# Editing a nanobody against a Nicotiana SKP1-like protein

The target is an SKP1-like protein from Nicotiana, or possibly one domain of it.

Target sequence: MAEAASSTTEKKFLTLKSSHGDEFELEESIAIQSVIIKNMVEDGCSSSVIPLSNVDTETLIKIIDYLKMHSSTSSNEEEIENFDKEFVSIGFKTIFKILEAANFLDINNLLEMCAEAVANRIKNKTPEAV

The site is mostly helical. It mixes acidic residues (E58, D65, E86) and basic K62 with hydrophobic ones (I61, I64, M69, F83), and includes a strand around F24 and a loop at S89–G91.

Starting nanobody: QVQLQESGGGLVQPGGSLRLSCIASGRAENLYNLGWFRQVPGKERTFVSGITGRRGNQYYVNSVKGRFTISRDRAKNTVYLQMNSLKPEDTAVYYCAADSPDDIDTYWGQGTQVTVSS

Structure prediction before any mutation:
């Protein structure tokens, strides 16, 4: 009984490396919101450095920022909602890069949010009757 | 409609300091993600540091961590890069950048030259 409640709560970090070779540390507990990264950790294949050769530095920073906001236990729903609204209030090209990275990393909530933002941009630019 | 104007570049000796400023004007009050990039002739522009979101999370490439500090004054629509312990390899044109809320990808300043004499 007590062993099931026992946990080693030492924070573990991963390093994410962009296509440009820029490296950023992120807590493992935050990074595993990516199903791809979660599977790497669970399979024991975790290197300390995870190369993301198809994600540029600017896109990676935005994804890290998203993951931090959505893993915070102290953030309220209003703060998260405001963050998400502002997060997609950026250029279409940038949203599409994030969408592609979220799809690759299997970050479902981010993928769905970006896909909705892209769809709304297309709908508003081509107001097809009916 | 957002214009970015850098200042604070110059010639400095190794180990010296400079403070870059970037003043945003026009419809600048809702810029969320701002950053600094640098470019050496013949190479593509590379990321240096960024400040993101309302929380103002700060990001640095490894080559400048501990030496450079990004900060933002929202009331003045200004972002700063404090550059300490400068090295010859920091010599570049430094650009301020901001995410665009329209379909234009990125707003860029004109650049400011930083030269660290060897």
């Amino acid at each position: 009984m007590a062993e099931a409640a026992s946990s080693t709560t030492e924070k573990k970090f991963l390093t994410l490396k962009s296509s440009h070779g820029d490296e950023f540390e992120l807590e493992e507990s935050i990074a595993i919101q990516s199903v791809i990264i979660k599977n790497m950790v669970e399979d024991g294949c975790s290197s300390s450095v995870i190369p993301l050769s198809n994600v540029d530095t600017e896109t990676l920073i935005k994804i890290i920022d998203y993951l931090k906001m959505h893993s915070s236990t102290s953030s309220n729903e209003e703060e998260i909602e405001n963050f998400d609204k502002e997060f997609v209030s950026i250029g279409f090209k940038t949203i599409f890069k994030i969408l592609e990275a979220a799809n690759f990393l299997d970050i479902n909530n981010l993928l769905e949010m970006c896909a909705e933002a892209v769809a709304n941009r297309i709908k508003n630019k081509t107001p097809e009757a009916v | 409609q957002v214009q970015l104007q850098e200042s604070g570049g110059g010639l400095v000796q190794p180990g010296g300091s400079l403070r870059l400023s970037c003043i945003a004007s026009g419809r600048a009050e809702n810029l969320y993600n701002l950053g600094w990039f640098r470019q050496v002739p013949g190479k593509e522009r590379t990321f240096v540091s960024g400040i993101t979101g309302r929380r103002g999370n700060q990001y640095y490439v490894n080559s400048v961590k501990g030496r450079f500090t990004i900060s933002r004054d929202r009331a003045k629509n200004t972002v700063y890069l404090q550059m300490n312990s400068l090295k010859p390899e920091d010599t570049a044109v430094y650009y301020c950048a901001a995410d665009s809320p329209d379909d234009i990808d990125t707003y860029w300043g004109q650049g400011t030259q930083v030269t660290v004499s060897s």

Numbering runs sequentially along each chain, not by an antibody scheme. All structures and binding changes here are computational predictions rather than observations. Each step edits the parent, the best design so far.

## Step 1. Y32M, S100G, D105P

Is this variant predicted to be a poorer binder than the parent?

Result: Yes, it is predicted to be much poorer. In CDR1, M32 keeps tyrosine's contact with target E86. In CDR3, G100 loses serine's backbone hydrogen bond to target G91, and P105 loses a faint contact with target K93. Glycine and proline may together alter the loop's shape.

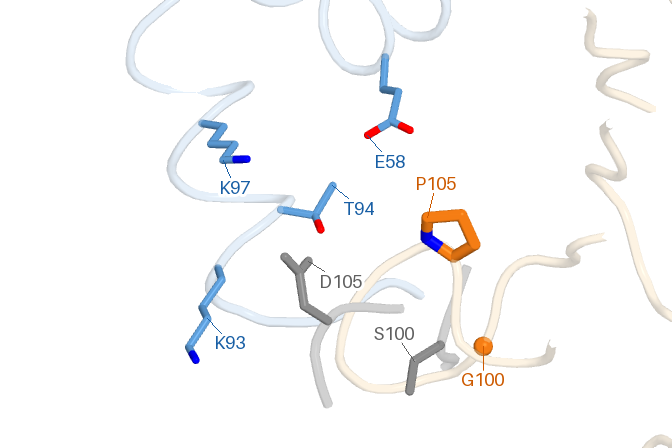
S100G and D105P near target E58, K93 and T94, with old side chains gray, new ones orange and target residues blue. These views use one predicted model apiece and draw its polar contacts as dashes; some don't hold up in repeat predictions, and the text doesn't count them.

## Step 2. T52Q, D99Y, S100R

Could these edits weaken the interaction?

Result: Yes, a large weakening is predicted. The parent's T52 hydrogen-bonds to target D65, its D99 pairs with target K62, and its S100 backbone bonds to target G91. The variant cannot be placed reliably, so the fate of these contacts is unknown.

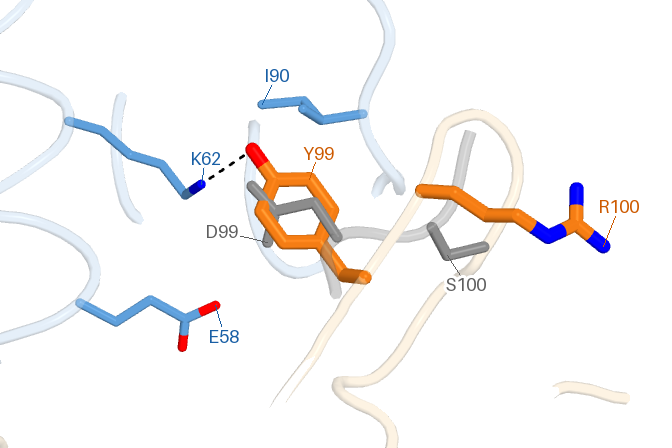
D99Y and S100R with target E58, K62 and I90.

## Step 3. N33T, R54G, R55T

Are these edits expected to increase affinity?

Result: No; a large decrease is expected. Removing both CDR2 arginines costs salt bridges to target E86 and E79 and a hydrogen bond to target S75. T33 now rests against target K62, the G54 backbone bonds to target E86, and T55 meets target F83, apparently without compensating.

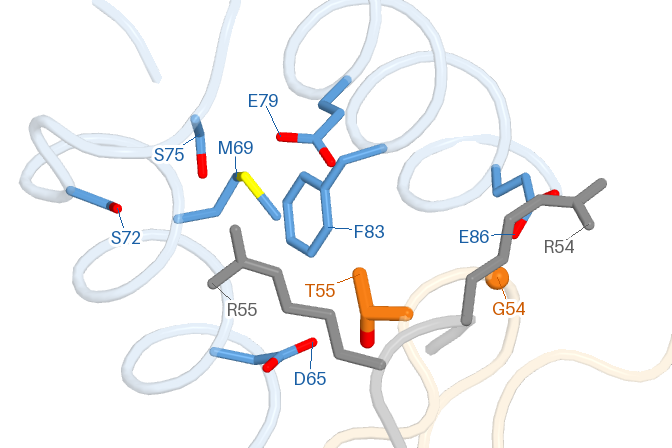
R54G and R55T near target M69, E79, F83 and E86.

## Step 4. T52R, G53R, R54Y

Is this variant a poorer binder in the model?

Result: Yes, far poorer binding is predicted. The edits replace the side chains that bond to target D65 and E86 from positions 52 and 54. Three consecutive bulky residues may crowd CDR2, but there is no trustworthy pose to confirm this.

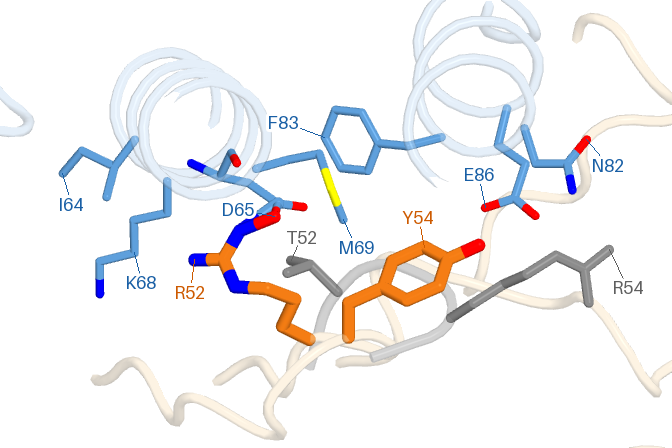
T52R and R54Y with target D65, K68, F83 and E86.

## Step 5. N33D, S100Y, P101M

Could this combination weaken binding?

Result: Yes, weaker binding is predicted. D33 gains a salt bridge to target K62 and M101 lies against target E86, but Y100 loses the backbone bond to target G91. That loss, or removing proline's rigidity from CDR3, may outweigh the gains.

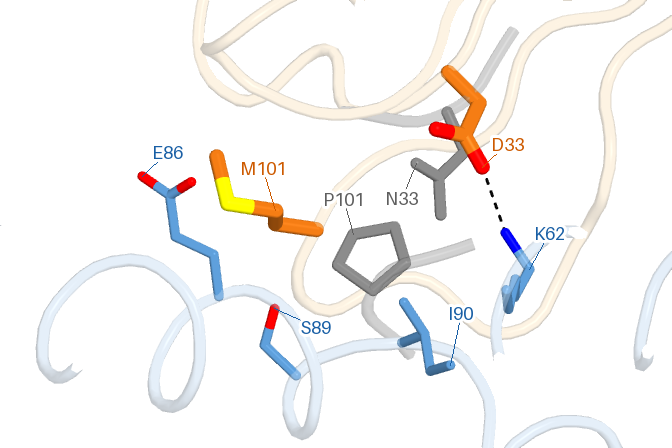
N33D and P101M near target K62, E86, S89 and I90.

## Step 6. R54L, D99E, T106K

Is affinity expected to rise with these edits?

Result: Yes, an increase is expected. In CDR3, K106 forms a salt bridge to target E58, where threonine has no lasting contact. E99 keeps the bridge to target K62 but approaches E58, a repulsion the new lysine may soften. L54 gives up arginine's bridge to target E86, yet still touches it and adds a backbone hydrogen bond. Binder R55 loses its bond to target S75. No edit can be credited alone, and all three pass into the new parent.

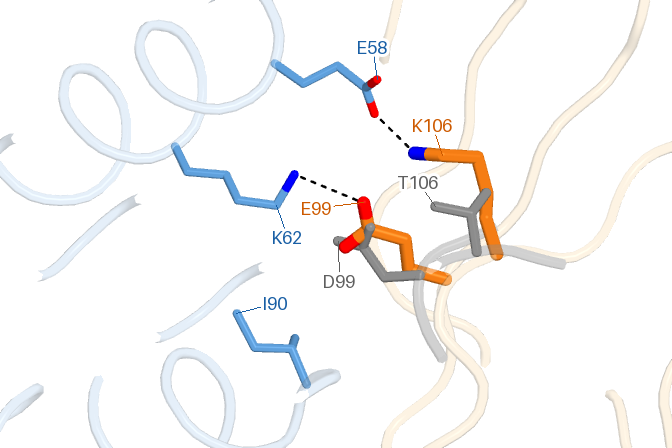
D99E and T106K with target E58, K62 and I90.

## Step 7. Y32K, T52H

Is this variant predicted to bind more poorly than the parent?

Result: No, it is predicted to be roughly equivalent. K32 gains a salt bridge to target E86, while binder L54 loses its bond to that residue. H52 trades a hydrogen bond with target D65 for packing against target I61. Gains and losses seem to cancel, and neither edit is kept.

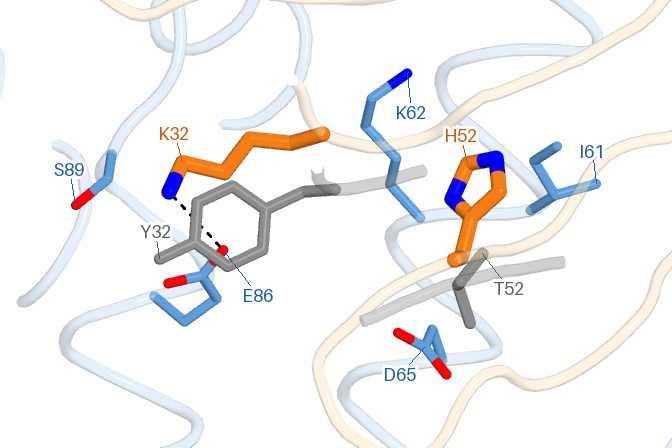
Y32K and T52H near target I61, D65, E86 and S89.

## Step 8. E29S, N57S, D102Y

Could these edits loosen the complex?

Result: Yes, it is predicted to weaken greatly. In CDR2, N57 hydrogen-bonds to target D65, which the shorter serine only grazes. Neither S29 nor Y102 holds a stable contact, making the lost bond a plausible cause.

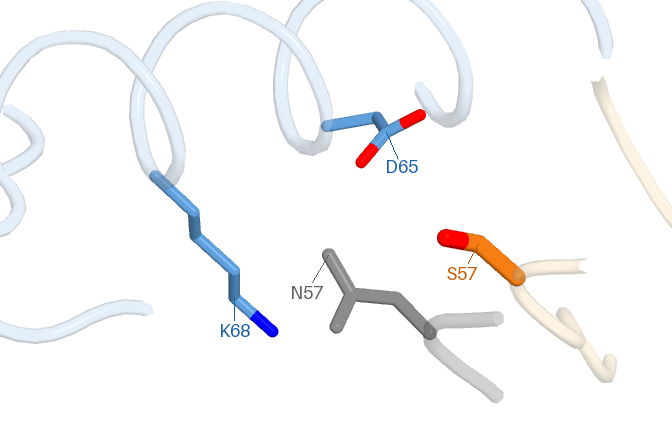
N57S beside target D65 and K68.

## Step 9. Y32N, E99F, S100T

Is this combination expected to increase affinity?

Result: No; a steep decrease is expected. Phenylalanine cannot reproduce the salt bridge from E99 to target K62, and asparagine offers target E86 less surface than Y32 does. The parent's S100 only skims the target loop. With the variant's placement uncertain, these explanations remain tentative.

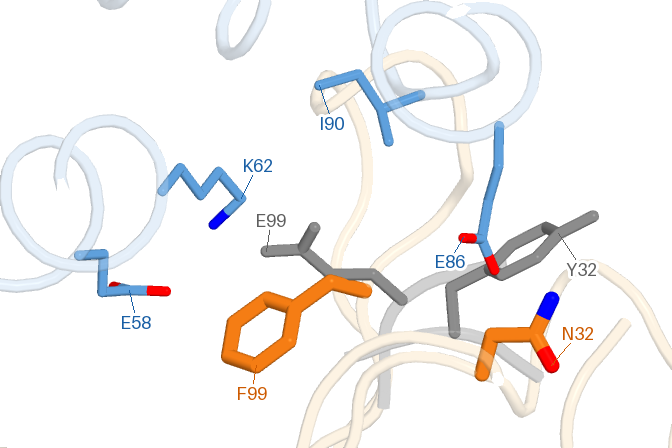
E99F and Y32N, overlaid on the parent's pose, with target E58, K62, E86 and I90.

## Step 10. Y32W, Y59I, S100Y

Does the model make this variant a poorer binder?

Result: Yes, a much poorer one in the model. Y59 in CDR2 lies across target I61, I64 and D65 and hydrogen-bonds to D65. Isoleucine touches target F24 and I61 but has no hydroxyl for those bonds, a probable cost. W32 still meets target E86, Y100 makes no consistent contact, and new bonds from binder N62 to the target strand appear insufficient.

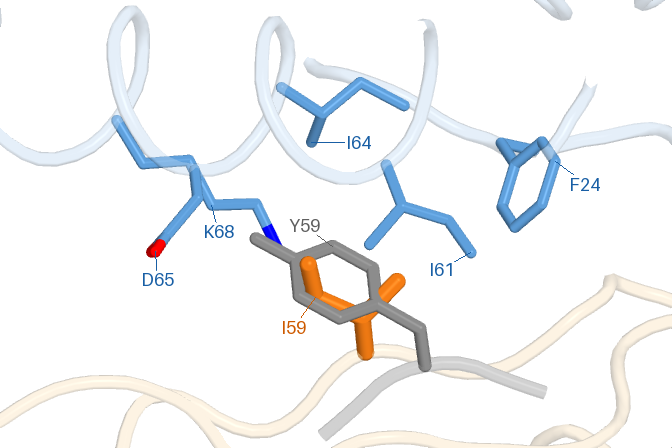
Y59I with target F24, I61, I64 and D65.

## Step 11. G53L, R55K, D102S

Could these edits weaken the interaction?

Result: Yes, it is expected to weaken sharply. K55 keeps its contact with target M69 and pairs with target E79, while L53 and S102 offer little contact. Binder L54 loses its backbone bond to target E86, perhaps because replacing the neighbouring glycine restricts the loop. The contacts do not fully explain so large a drop.

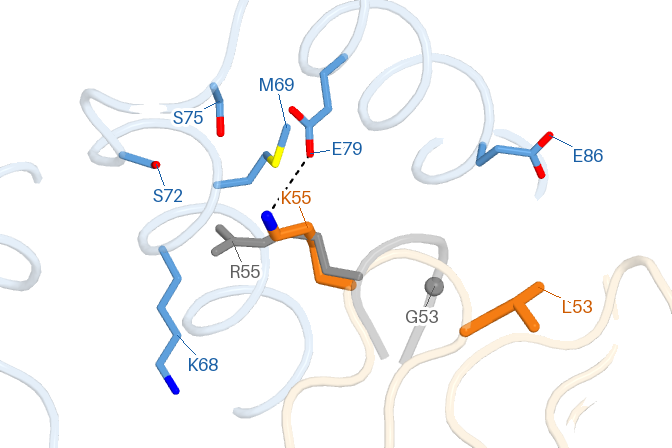
R55K and G53L near target M69, E79 and E86.

## Step 12. R55L, P101R, D102Y

Are these edits expected to raise affinity?

Result: Yes, a rise is expected. Where R55 rests only on target M69, L55 also reaches target D65 and F83. Binder L54 settles against target F83 and F87, suggesting that the leucines share a hydrophobic patch. Target E86 loses its contact with binder Y32 and its bond to L54, but gains a salt bridge from R101 in CDR3. Y102 merely brushes target G91. All three edits are carried forward, their separate contributions unresolved.

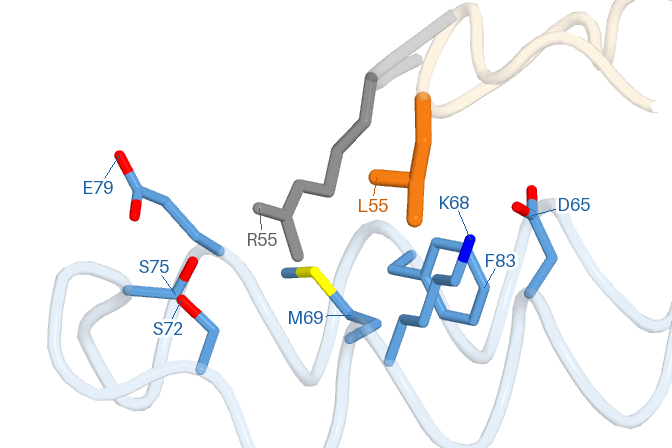
R55L with target D65, M69, E79 and F83.

## Step 13. Y32N, Y59L, D105Q

Is this variant predicted to be a poorer binder?

Result: Yes, it is predicted to be far poorer. In the parent, Y32 contacts target I90, D105 lightly touches target G91–T94, and Y59 covers target F24, I61 and I64 while bonding to target D65. No dependable pose emerges, but leucine's lack of a ring and hydroxyl may matter, echoing step 10.

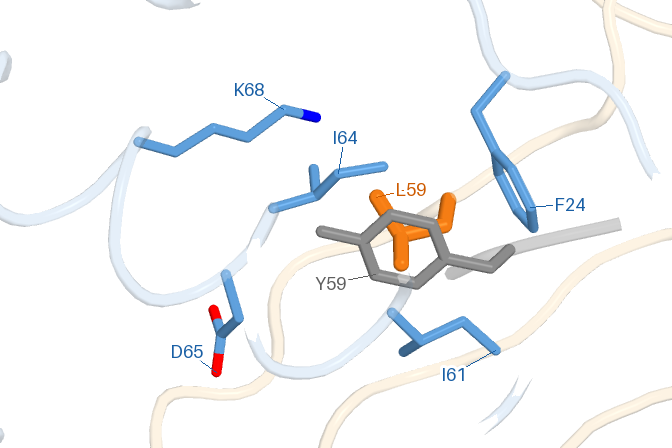
Y59L with target F24, I61, I64 and D65.

## Step 14. L55R, I104Y

Could this pair weaken binding?

Result: Yes, a large loss is predicted. R55 still meets target M69 and F83 but loses leucine's contact with target D65, and binder Y59 parts from target F24. Y104 leans on target G91, which isoleucine hardly reaches. Arginine may suit the hydrophobic patch less well, or tyrosine may disturb CDR3; the contacts cannot decide.

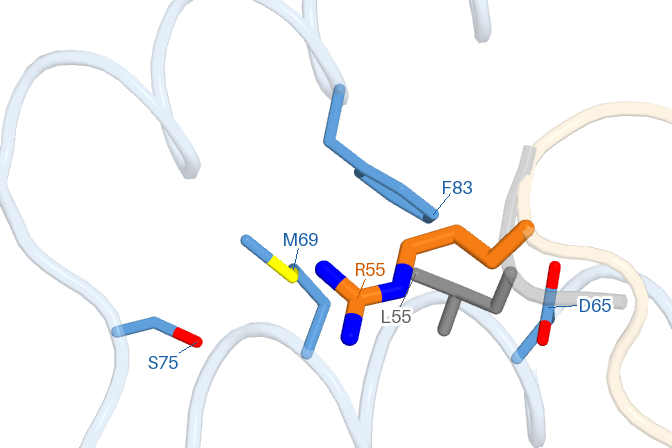
L55R near target D65, M69, S75 and F83.

## Step 15. S100L, I104D

Is this pair expected to increase affinity?

Result: Yes, an increase is expected. Replacing isoleucine's glancing contact, D104 hydrogen-bonds to the backbone of target F92, K93 and T94 and to the T94 side chain. Aspartate suits the exposed backbone NH groups at the start of a helix, and may cap one here. Binder Y32 and Y102 also gain hydrogen bonds, and E99 no longer sits close to target E58. L100 has no persistent contact, though it could shape CDR3. Both edits are kept.

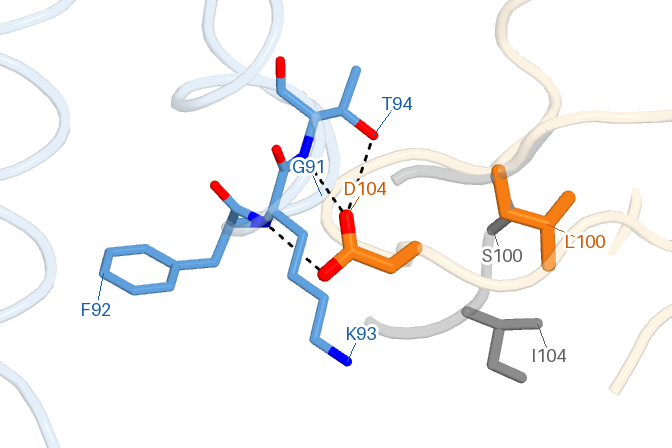
I104D and S100L, with the two binders superimposed, near target G91, F92, K93 and T94.

## The final design

The step 15 variant is the best overall, predicted to bind far better than the start. It carries R54L, R55L, D99E, S100L, P101R, D102Y, I104D and T106K.

Final sequence: QVQLQESGGGLVQPGGSLRLSCIASGRAENLYNLGWFRQVPGKERTFVSGITGLLGNQYYVNSVKGRFTISRDRAKNTVYLQMNSLKPEDTAVYYCAAELRYDDDKYWGQGTQVTVSS

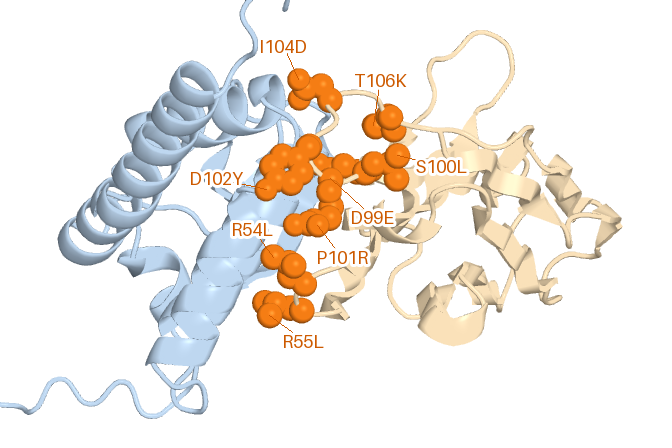
The final complex, with the target pale blue, the binder pale orange and side chains that differ from the start as orange spheres.

## What does this target want from a binder?

The predictions favor hydrophobic side chains on two patches: binder F47 and Y59 over target F24 and I61, and leucines at 54 and 55 over target M69, F83 and F87. They also favor hydrogen-bond donors around target D65, supplied by binder T52, N57 and Y59, although histidine at 52 is tolerated alongside Y32K.

In CDR3, they favor complementary charges, with E99, R101 and K106 facing target K62, E86 and E58 respectively. Aspartate at 104 engages the target's F92–T94 backbone, while binder Y32 and Y102 add hydrogen bonds along target E86–S89.

They disfavor combinations that put aliphatic residues at 59, serine at 57, aromatics at 99 or bulk at 53. Because every step changes several residues, these preferences are inferences, and new contacts alone do not guarantee better predicted binding.